# Side-chain recognition between a nanobody and a DUF3551 protein

The target, a DUF3551 domain-containing protein from Betaproteobacteria: MNSSIKNRQAFLSCFYTFIRFFKRMGFVWFVWILSFNISFANSSNCYAIKNTDAKNFCLAISQQQASYCYSIRESDDKNMCLAQVKKQKSSCYSIKSSDQKNQCLALVP

The starting binder, a 113-residue nanobody (VHH): QVQLQESGGGLVQPGGSLRLSCAASGTFSGIYFGGWYRQAPGKERELVASIYGFRIKEYAESVEGRFTISRDNVKNTLYLQMNSLKPEDTAMYYCRDWLSDSWGQGTQVTVSS

Folding the sequences together gives this model.
């Protein structure tokens, strides 16, 4: 009677430990897989761009980071970058070229 | 992901003109950084023209002064205006969106008398 109870408790303990380990491993892999599927290929194409302002524009859009926009020297390009990354029409109205302003307003919701 | 569809190719005589279009499917994802490539039979695919943002355009030396790349953000479409076409411009022309790394299926341009 005592040996049967011990075997059941040992089996259940091992089974729960295995289940907890397996769930943790699966969850970690799932999170890592999802993270690897986000937007990394687009940034590599940006480094082929020769013009520095255009490169920063590309990096800002592909990585969704406004910090790259602030490195752009040309003000109309900078404001276009900020409007797109921040999704704010307010930056479009600071664009001096009317053609670029209209294109900015058409793209930003 | 962005899907690209080229159109506007065809048969044209030397000295003629064609306008290629590359329409991106989906919502207004924008082709901010894109280019046109071409591949003649037996040759490697080569970059013909690229556009970065709205103002920065680069061309292969063989087409500079004859080809013009442009875009329409409302239609989400990239264009290649090809003027003064020569037999050596005969190739399959592809568009590429650099950010999504997407290619179109191509449109044939044939320049012959």
């Amino acid at each position: 009677m005592n040996s049967s109870i011990k075997n059941r408790q040992a089996f259940l303990s091992c089974f729960y430990t295995f289940i907890r380990f397996f769930k943790r491993m699966g969850f970690v892999w799932f999170v890592w897989i999802l993270s690897f599927n986000i937007s990394f290929a687009n940034s590599s194409n940006c480094y082929a761009i020769k013009n520095t302002d255009a490169k920063n524009f590309c990096l800002a859009i592909s990585q969704q980071q406004a910090s790259y926009c602030y490195s752009i020297r040309e003000s109309d390009d900078k404001n276009m970058c900020l409007a797109q990354v921040k999704k704010q029409k307010s930056s479009c109205y600071s664009i001096k070229s009317s053609d670029q302003k209209n294109q900015c307003l058409a793209l930003v919701p | 992901q962005v899907q690209l569809q080229e159109s506007g190719g065809g048969l044209v005589q030397p000295g003629g003109s064609l306008r290629l279009s590359c329409a991106a499917s989906g919502t207004f994802s924008g082709i901010y950084f894109g280019g046109w490539y071409r591949q003649a039979p037996g040759k490697e695919r080569e970059l013909v023209a690229s556009i970065y943002g709205f103002r920065i355009k680069e061309y292969a030396e063989s087409v500079e002064g004859r080809f013009t790349i442009s875009r329409d953000n409302v239609k989400n479409t990239l264009y290649l205006q090809m003027n003064s076409l020569k037999p050596e411009d005969t190739a399959m022309y592809y568009c590429r969106d650099w950010l999504s790394d997407s290619w179109g299926q191509g449109t044939q341009v044939t320049v012959s008398s």

The site is mostly helical. The target's helices supply nonpolar side chains (A54, F57, C58, I61, M80, L107) and polar ones (D53, D76, D77, Q84, Q100, Q103), while its loops add I49, K50, N51, E74 and I95. Residues are numbered sequentially along each chain, without an antibody numbering scheme.

All structures and binding effects here are computed rather than measured, and may be mistaken. Each variant is compared with the parent sequence, the best design up to that point. The first parent is the starting binder, which has no reliably modelled position on the target.

## 1. Y32F

Against the target, the Y32F variant is predicted to perform on par with the parent sequence. Removing the hydroxyl leaves this CDR1 residue a bulky aromatic ring, and F32 finds no lasting partner on the target. The change is not kept.

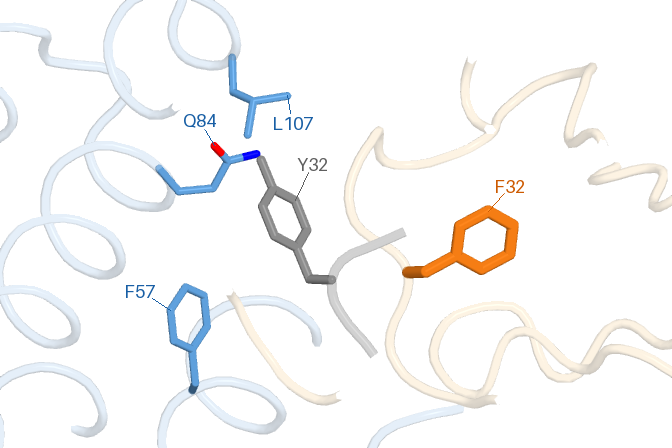
Y32F near target F57, Q84 and L107, with the old side chain in gray, the new one in orange and target residues in blue. Only one of the repeated predictions is pictured each time, with dashes for its possible hydrogen bonds; the description keeps to bonds found in a majority of the models.

## 2. I56W and D101Y

For I56W in CDR2 with D101Y in CDR3, the prediction is essentially no effect on binding. Both changes add aromatic surface, but the binder's placement remains too uncertain to assign contacts to either. Neither is kept.

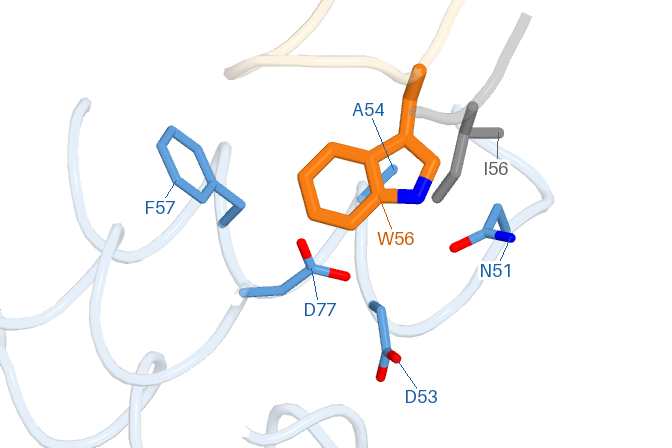
I56W near target N51, D53, A54, F57 and D77.

## 3. L99F and S100G

Carrying L99F and S100G, the binder is predicted to bind much like the parent sequence. A larger side chain beside a more flexible backbone in CDR3 still yields no settled complex, and the parent stands.

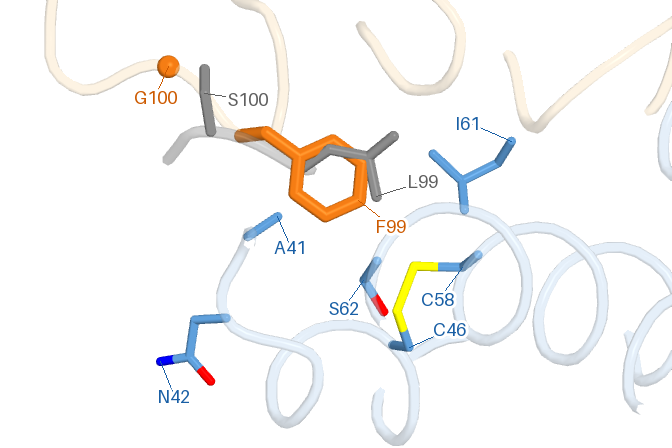
L99F and S100G near target C46, C58, I61 and S62.

## 4. F33M and D101Y

The variant with F33M and D101Y is expected to perform about as well as the parent sequence. A flexible thioether replaces a CDR1 ring, and a tyrosine replaces a CDR3 carboxylate. With the binding geometry still unresolved, this says little about either position, and both changes are dropped.

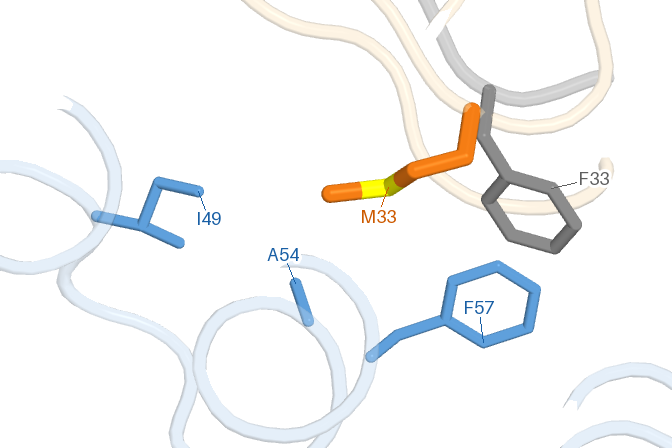
F33M near target I49, A54 and F57, with the old binder laid onto the new pose.

## 5. Y32L and L99I

The predicted effect of Y32L with L99I is stronger binding. A defined complex now appears: binder L32 lies against target I61, Q84 and L107, and binder I99 against target I61 and S62. Compact aliphatic side chains may fit this largely nonpolar surface where tyrosine or phenylalanine at 32 did not, though the two contributions cannot be separated. Both changes enter the parent.

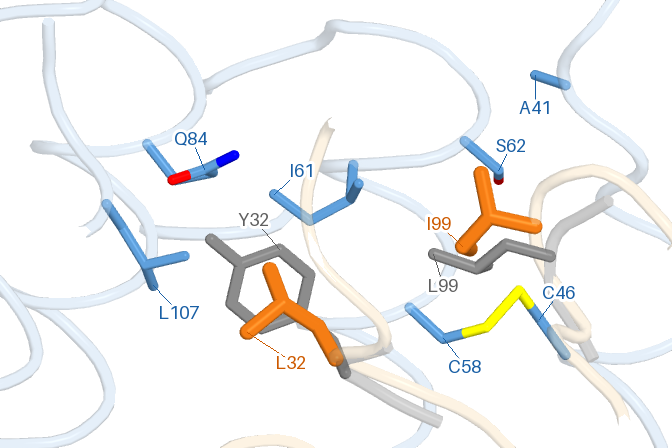
Y32L and L99I near target C58, I61, S62, Q84 and L107.

## 6. F33M

Carrying F33M, the binder is predicted to bind better than the parent sequence. The ring rested on target F57 and C58; the methionine meets C58 and I61, and the whole binder shifts. Binder L32 gains target M80, Y52 gains target F57, and F54 trades target L107 for D76. Binder R55 and N73 lose their hold on target Q100 and L107, respectively.

The pliable side chain probably allows a better seating. Since it made no difference alongside D101Y in variant 4, its value appears to depend on the surrounding sequence. F33M is kept.

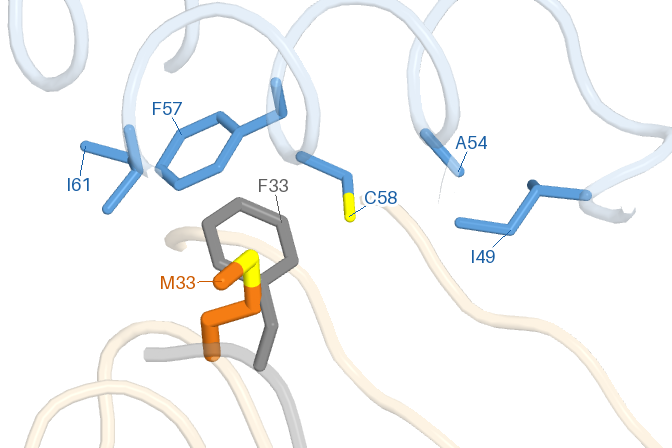
F33M near target I49, A54, F57, C58 and I61.

## 7. R55S and E58D

Against the target, the variant with R55S and E58D is predicted to outperform the parent sequence. Binder position 55 keeps its backbone hydrogen bond to target D77, and the serine hydroxyl adds another. Binder E58 touched target N51 and bonded to its backbone, whereas the shorter D58 sits against target I49. The added bond is a plausible source of the gain, but the two CDR2 changes are tested together, and both are kept.

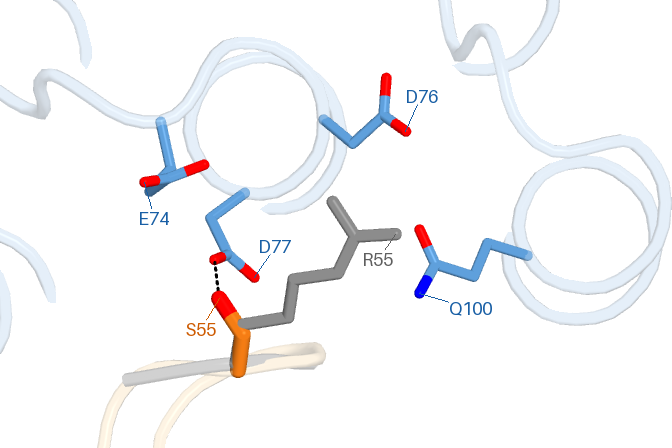
R55S near target E74, D76, D77 and Q100.

## 8. I31L and G34A

For I31L with G34A, the prediction is enhanced binding. Neither CDR1 position touches the target consistently, before or after, so direct contacts do not explain the result. Elsewhere, the backbone of binder Y59 gains a hydrogen bond to target K50. The effect may be indirect, perhaps through the shape or stiffness of CDR1. Both changes are carried forward.

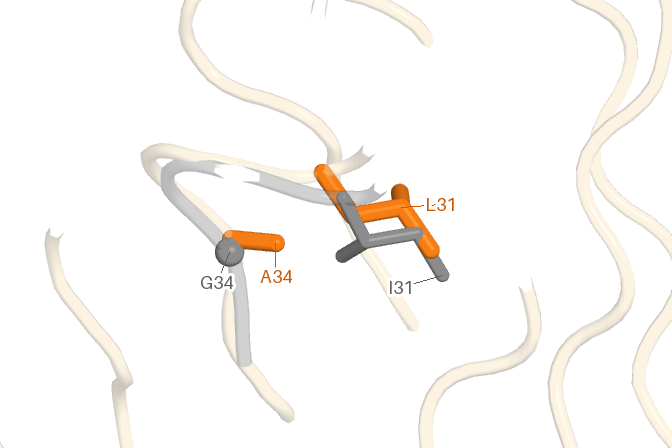
I31L and G34A, with no target residue close enough to be drawn.

## 9. Y52R

Carrying Y52R, the binder is predicted to bind far worse than the parent sequence. The CDR2 tyrosine covers target I49, A54 and F57. Arginine reaches A54 and F57 but loses I49, and the bond from binder Y59 to target K50 also disappears. A charged, flexible side chain is probably a poor substitute for a flat ring on this hydrophobic patch. Y52 stays.

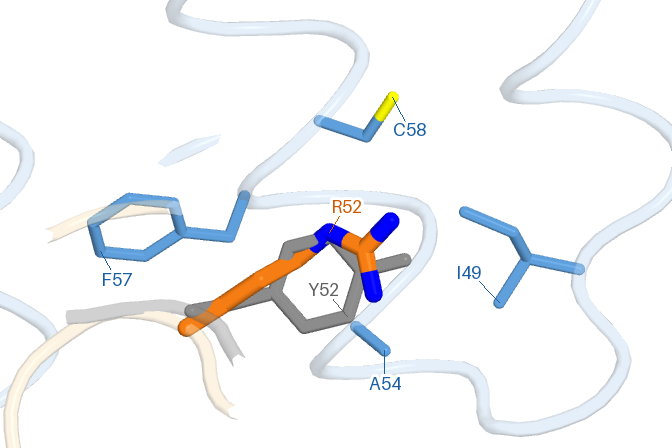
Y52R near target I49, A54, F57 and C58.

## 10. S29R and Y52Q

The variant with S29R and Y52Q is expected to perform far worse than the parent sequence. Binder S29 grazes target L107, and R29 adds only glancing contact with target Q84 and P109. Binder Q52, like arginine, retains target A54 and F57 but loses I49. Binder L32 and I56 pick up target F57, while L32 leaves target L107.

S29R may contribute, but the resemblance to variant 9 points to the missing ring, even when its replacement is uncharged. Neither change is kept.

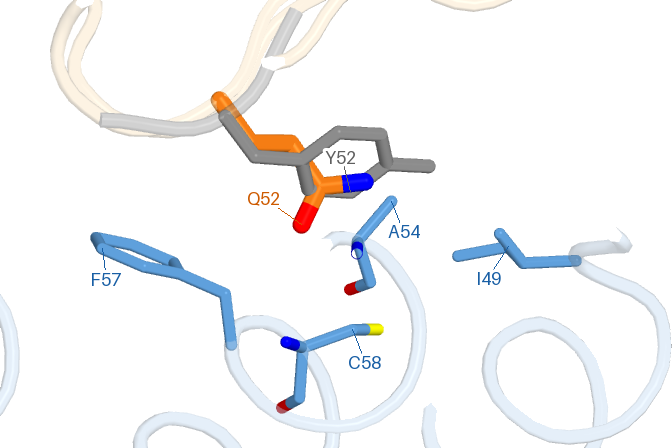
Y52Q near target I49, A54, F57 and C58.

## 11. Y59R and I99G

The predicted effect of Y59R with I99G is weaker binding. Binder position 59 loses its backbone hydrogen bond to target K50, and position 99 its light contact with target I61. Arginine has the same backbone groups as tyrosine, so the lost bond suggests a local displacement. Either change could be responsible, and both are discarded.

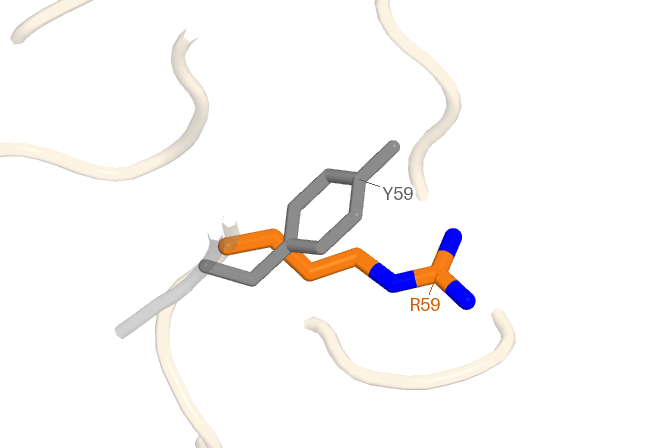
Y59R, with no target residue close enough to be drawn.

## 12. I56L

Carrying I56L, the binder is predicted to bind better than the parent sequence. Leucine keeps the isoleucine's contacts with target D53, A54 and D77 and adds F57. Binder Y52 now reaches target C58, and binder D58 lies against target K50 and hydrogen-bonds to its backbone. Moving the branch one carbon outward, with no change in size, appears to let CDR2 settle more closely. I56L joins the parent.

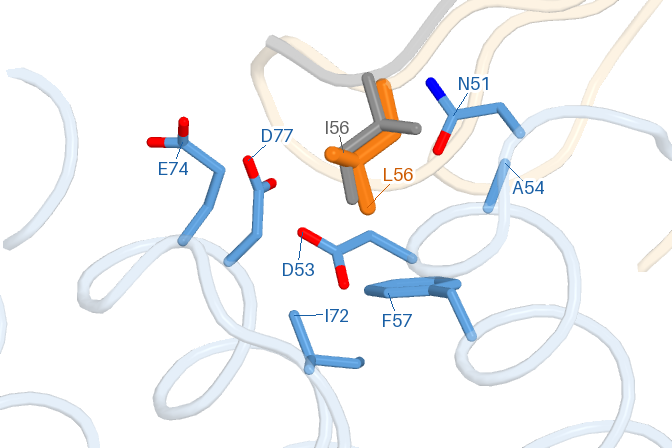
I56L near target D53, A54, F57 and D77.

## 13. G53K and S55G

Against the target, the variant with G53K and S55G is predicted to perform worse than the parent sequence. Binder G53 only brushes target F57 and D77. The lysine forms salt bridges with target E74 and D77 and a hydrogen bond to Q100, but the binder adopts a different pose, and G55 loses the serine's bonds to target D77. The new charge pairs apparently do not repay what is given up. Both changes are dropped.

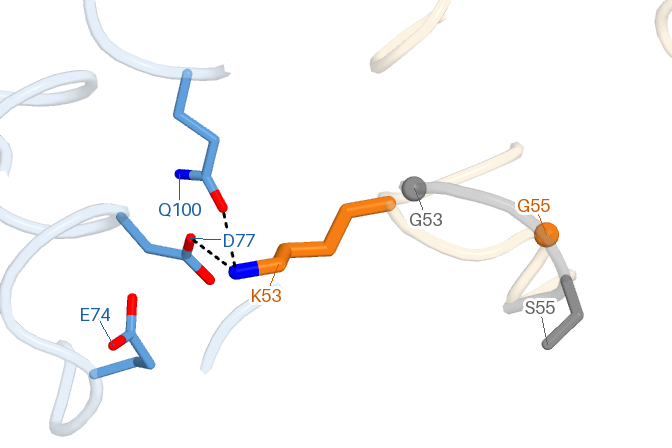
G53K and S55G near target E74, D77 and Q100, with the old binder laid onto the new pose.

## 14. F54H

For F54H, the prediction is reduced binding. The binder's phenylalanine nestles among target D76, D77, M80, I95 and Q100. Histidine keeps the backbone bond to D77 and both touches and hydrogen-bonds to Q100, but gives up the remaining packing. The backbone of binder G30 also gains a bond to target Q103. These polar gains seem worth less than nonpolar contact with target M80 and I95, and F54 stays.

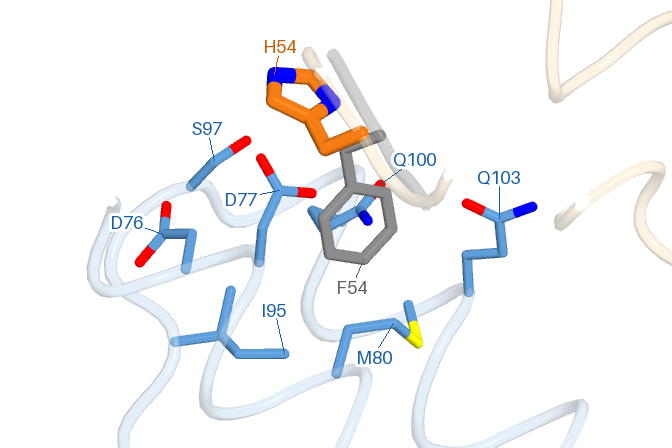
F54H near target D76, D77, M80, I95 and Q100.

## 15. F54H and D58V

Carrying F54H and D58V, the binder is predicted to bind far worse than the parent sequence. Histidine behaves as before. Binder D58 rests against target I49 and K50 and hydrogen-bonds to the backbone of K50 and N51; valine cannot make those bonds and only skims target I49, N51 and A54. Binder K57 and Y59 also lose their backbone bonds to this loop, although binder I99 sits closer to target I61.

The loss exceeds that of F54H alone, suggesting that the aspartate secures the neighbouring hydrogen bonds. Neither change is kept.

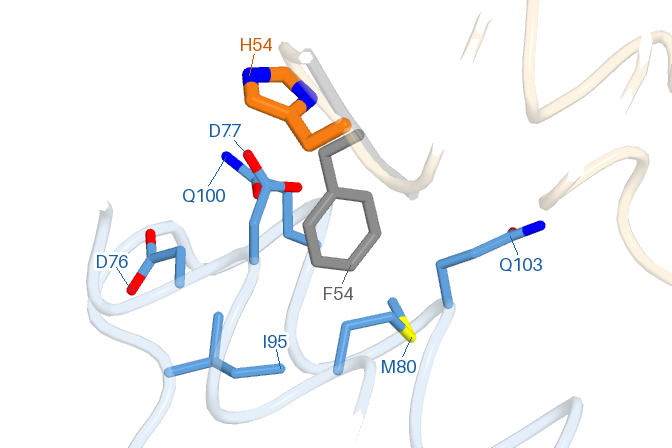
F54H near target D76, D77, M80, I95, Q100 and Q103.

## 16. S55G

The S55G variant is expected to perform worse than the parent sequence. Both the side-chain and backbone bonds to target D77 vanish, leaving a faint contact, and binder W98 loses target C58. Serine probably both supplies a donor and steadies the local backbone. This change alone could account for the decline in variant 13, so the effect of G53K remains uncertain. S55 stays.

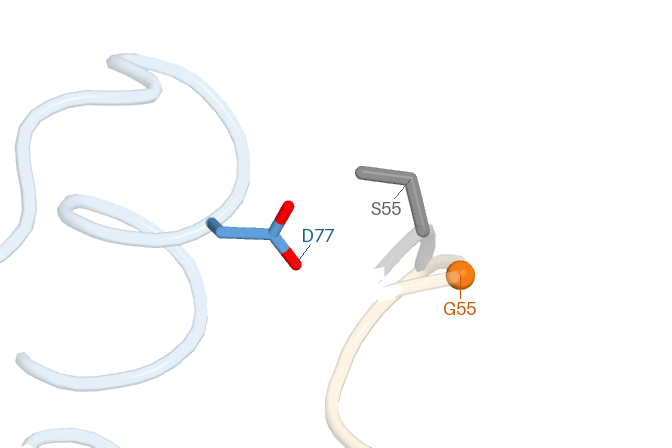
S55G beside target D77.

## 17. G53P

The predicted effect of G53P is much weaker binding. The glycine makes only slight contact with target F57 and D77, yet with proline the binder can no longer be placed reliably. Proline restricts backbone angles and removes an amide hydrogen, which may distort the CDR2 segment that presents binder Y52, F54 and S55. The change is rejected.

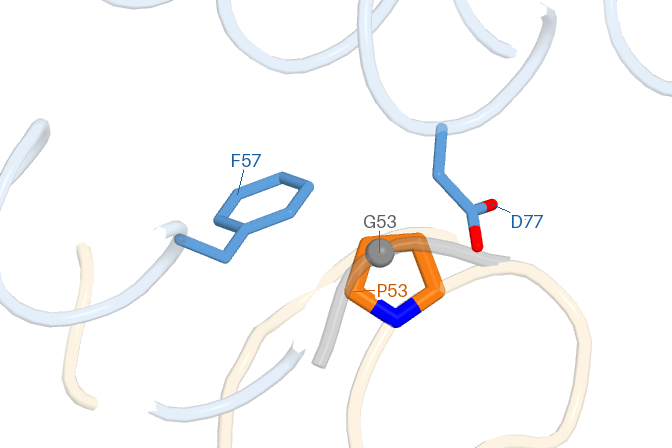
G53P near target F57 and D77.

## 18. F28N and L32D

Carrying F28N and L32D, the binder is predicted to bind worse than the parent sequence. Binder F28 leans on target L107, which N28 no longer engages. Binder D32 hydrogen-bonds to target Q84 but gives up the leucine's close fit against target M80, Q84 and L107. Putting polar groups on this greasy surface is the likely cost, and neither change is kept.

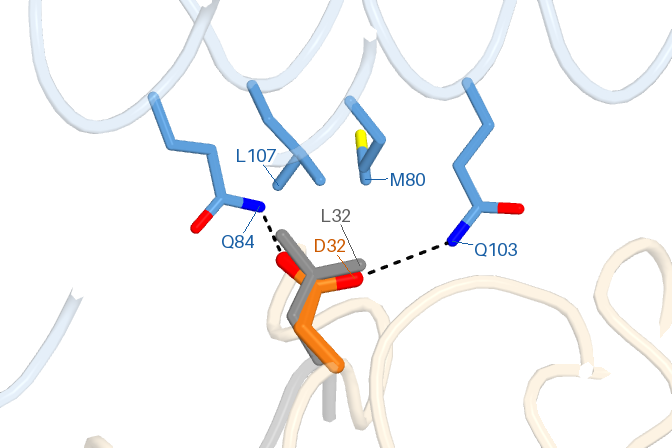
L32D near target M80, Q84, Q103 and L107.

## 19. F28T

Against the target, the F28T variant is predicted to perform on par with the parent sequence. Threonine only brushes target L107, so the ring's fuller contact seems dispensable. This points toward L32D as the costlier change in variant 18, although asparagine at 28 is never tested alone. The parent is retained.

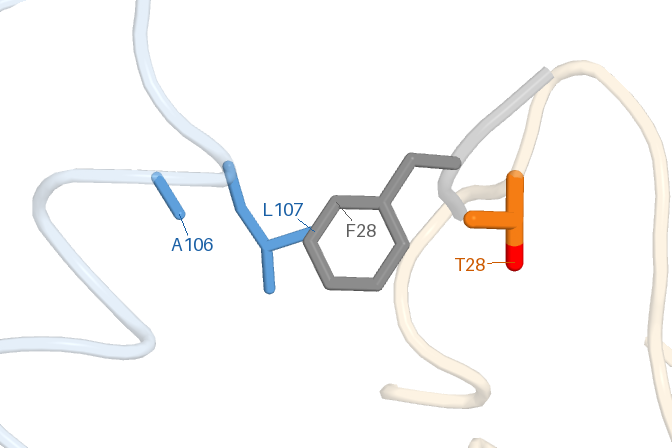
F28T near target A106 and L107.

## The resulting design

The best design is variant 12, which carries I31L, Y32L, F33M, G34A, R55S, I56L, E58D and L99I. It is predicted to bind far better than the starting binder, through a confidently modelled interface.

Its sequence: QVQLQESGGGLVQPGGSLRLSCAASGTFSGLLMAGWYRQAPGKERELVASIYGFSLKDYAESVEGRFTISRDNVKNTLYLQMNSLKPEDTAMYYCRDWISDSWGQGTQVTVSS

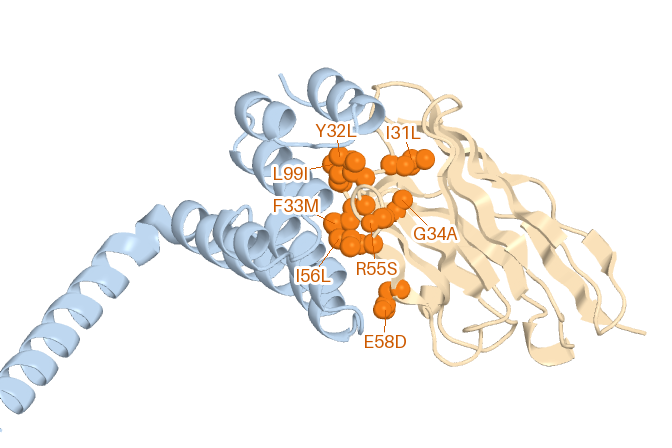
The whole final complex, with the target in pale blue, the binder in pale orange and side chains that differ from the start as orange spheres.

## What this target wants from a binder

The predictions favor an interface carried by CDR2. They call for an aromatic ring at binder position 52 over target I49, A54, F57 and C58, a nonpolar ring at 54 reaching target M80 and I95, and leucine at 56 against target A54 and F57. Short polar side chains complete the fit: serine at 55 for target D77, and aspartate at 58 for the backbone of target K50 and N51, flanked by backbone bonds from binder K57 and Y59. Glycine is the safest choice at 53.

In CDR1, the models favor leucine at 32 against target M80, Q84 and L107, and methionine at 33 against target F57, C58 and I61. Binder L31 and A34 appear to help indirectly as a pair, while position 28 tolerates a smaller residue. Binder W98 on target C58 and framework N73 on target Q103 add contacts whose importance is untested.

The predictions disfavor polar replacements at binder positions 52, 54 and probably 32, proline at 53, and loss of the hydrogen-bonding side chains at 55 and 58. At this site, a new hydrogen bond or salt bridge is not expected to help when it comes at the price of established packing or backbone bonds.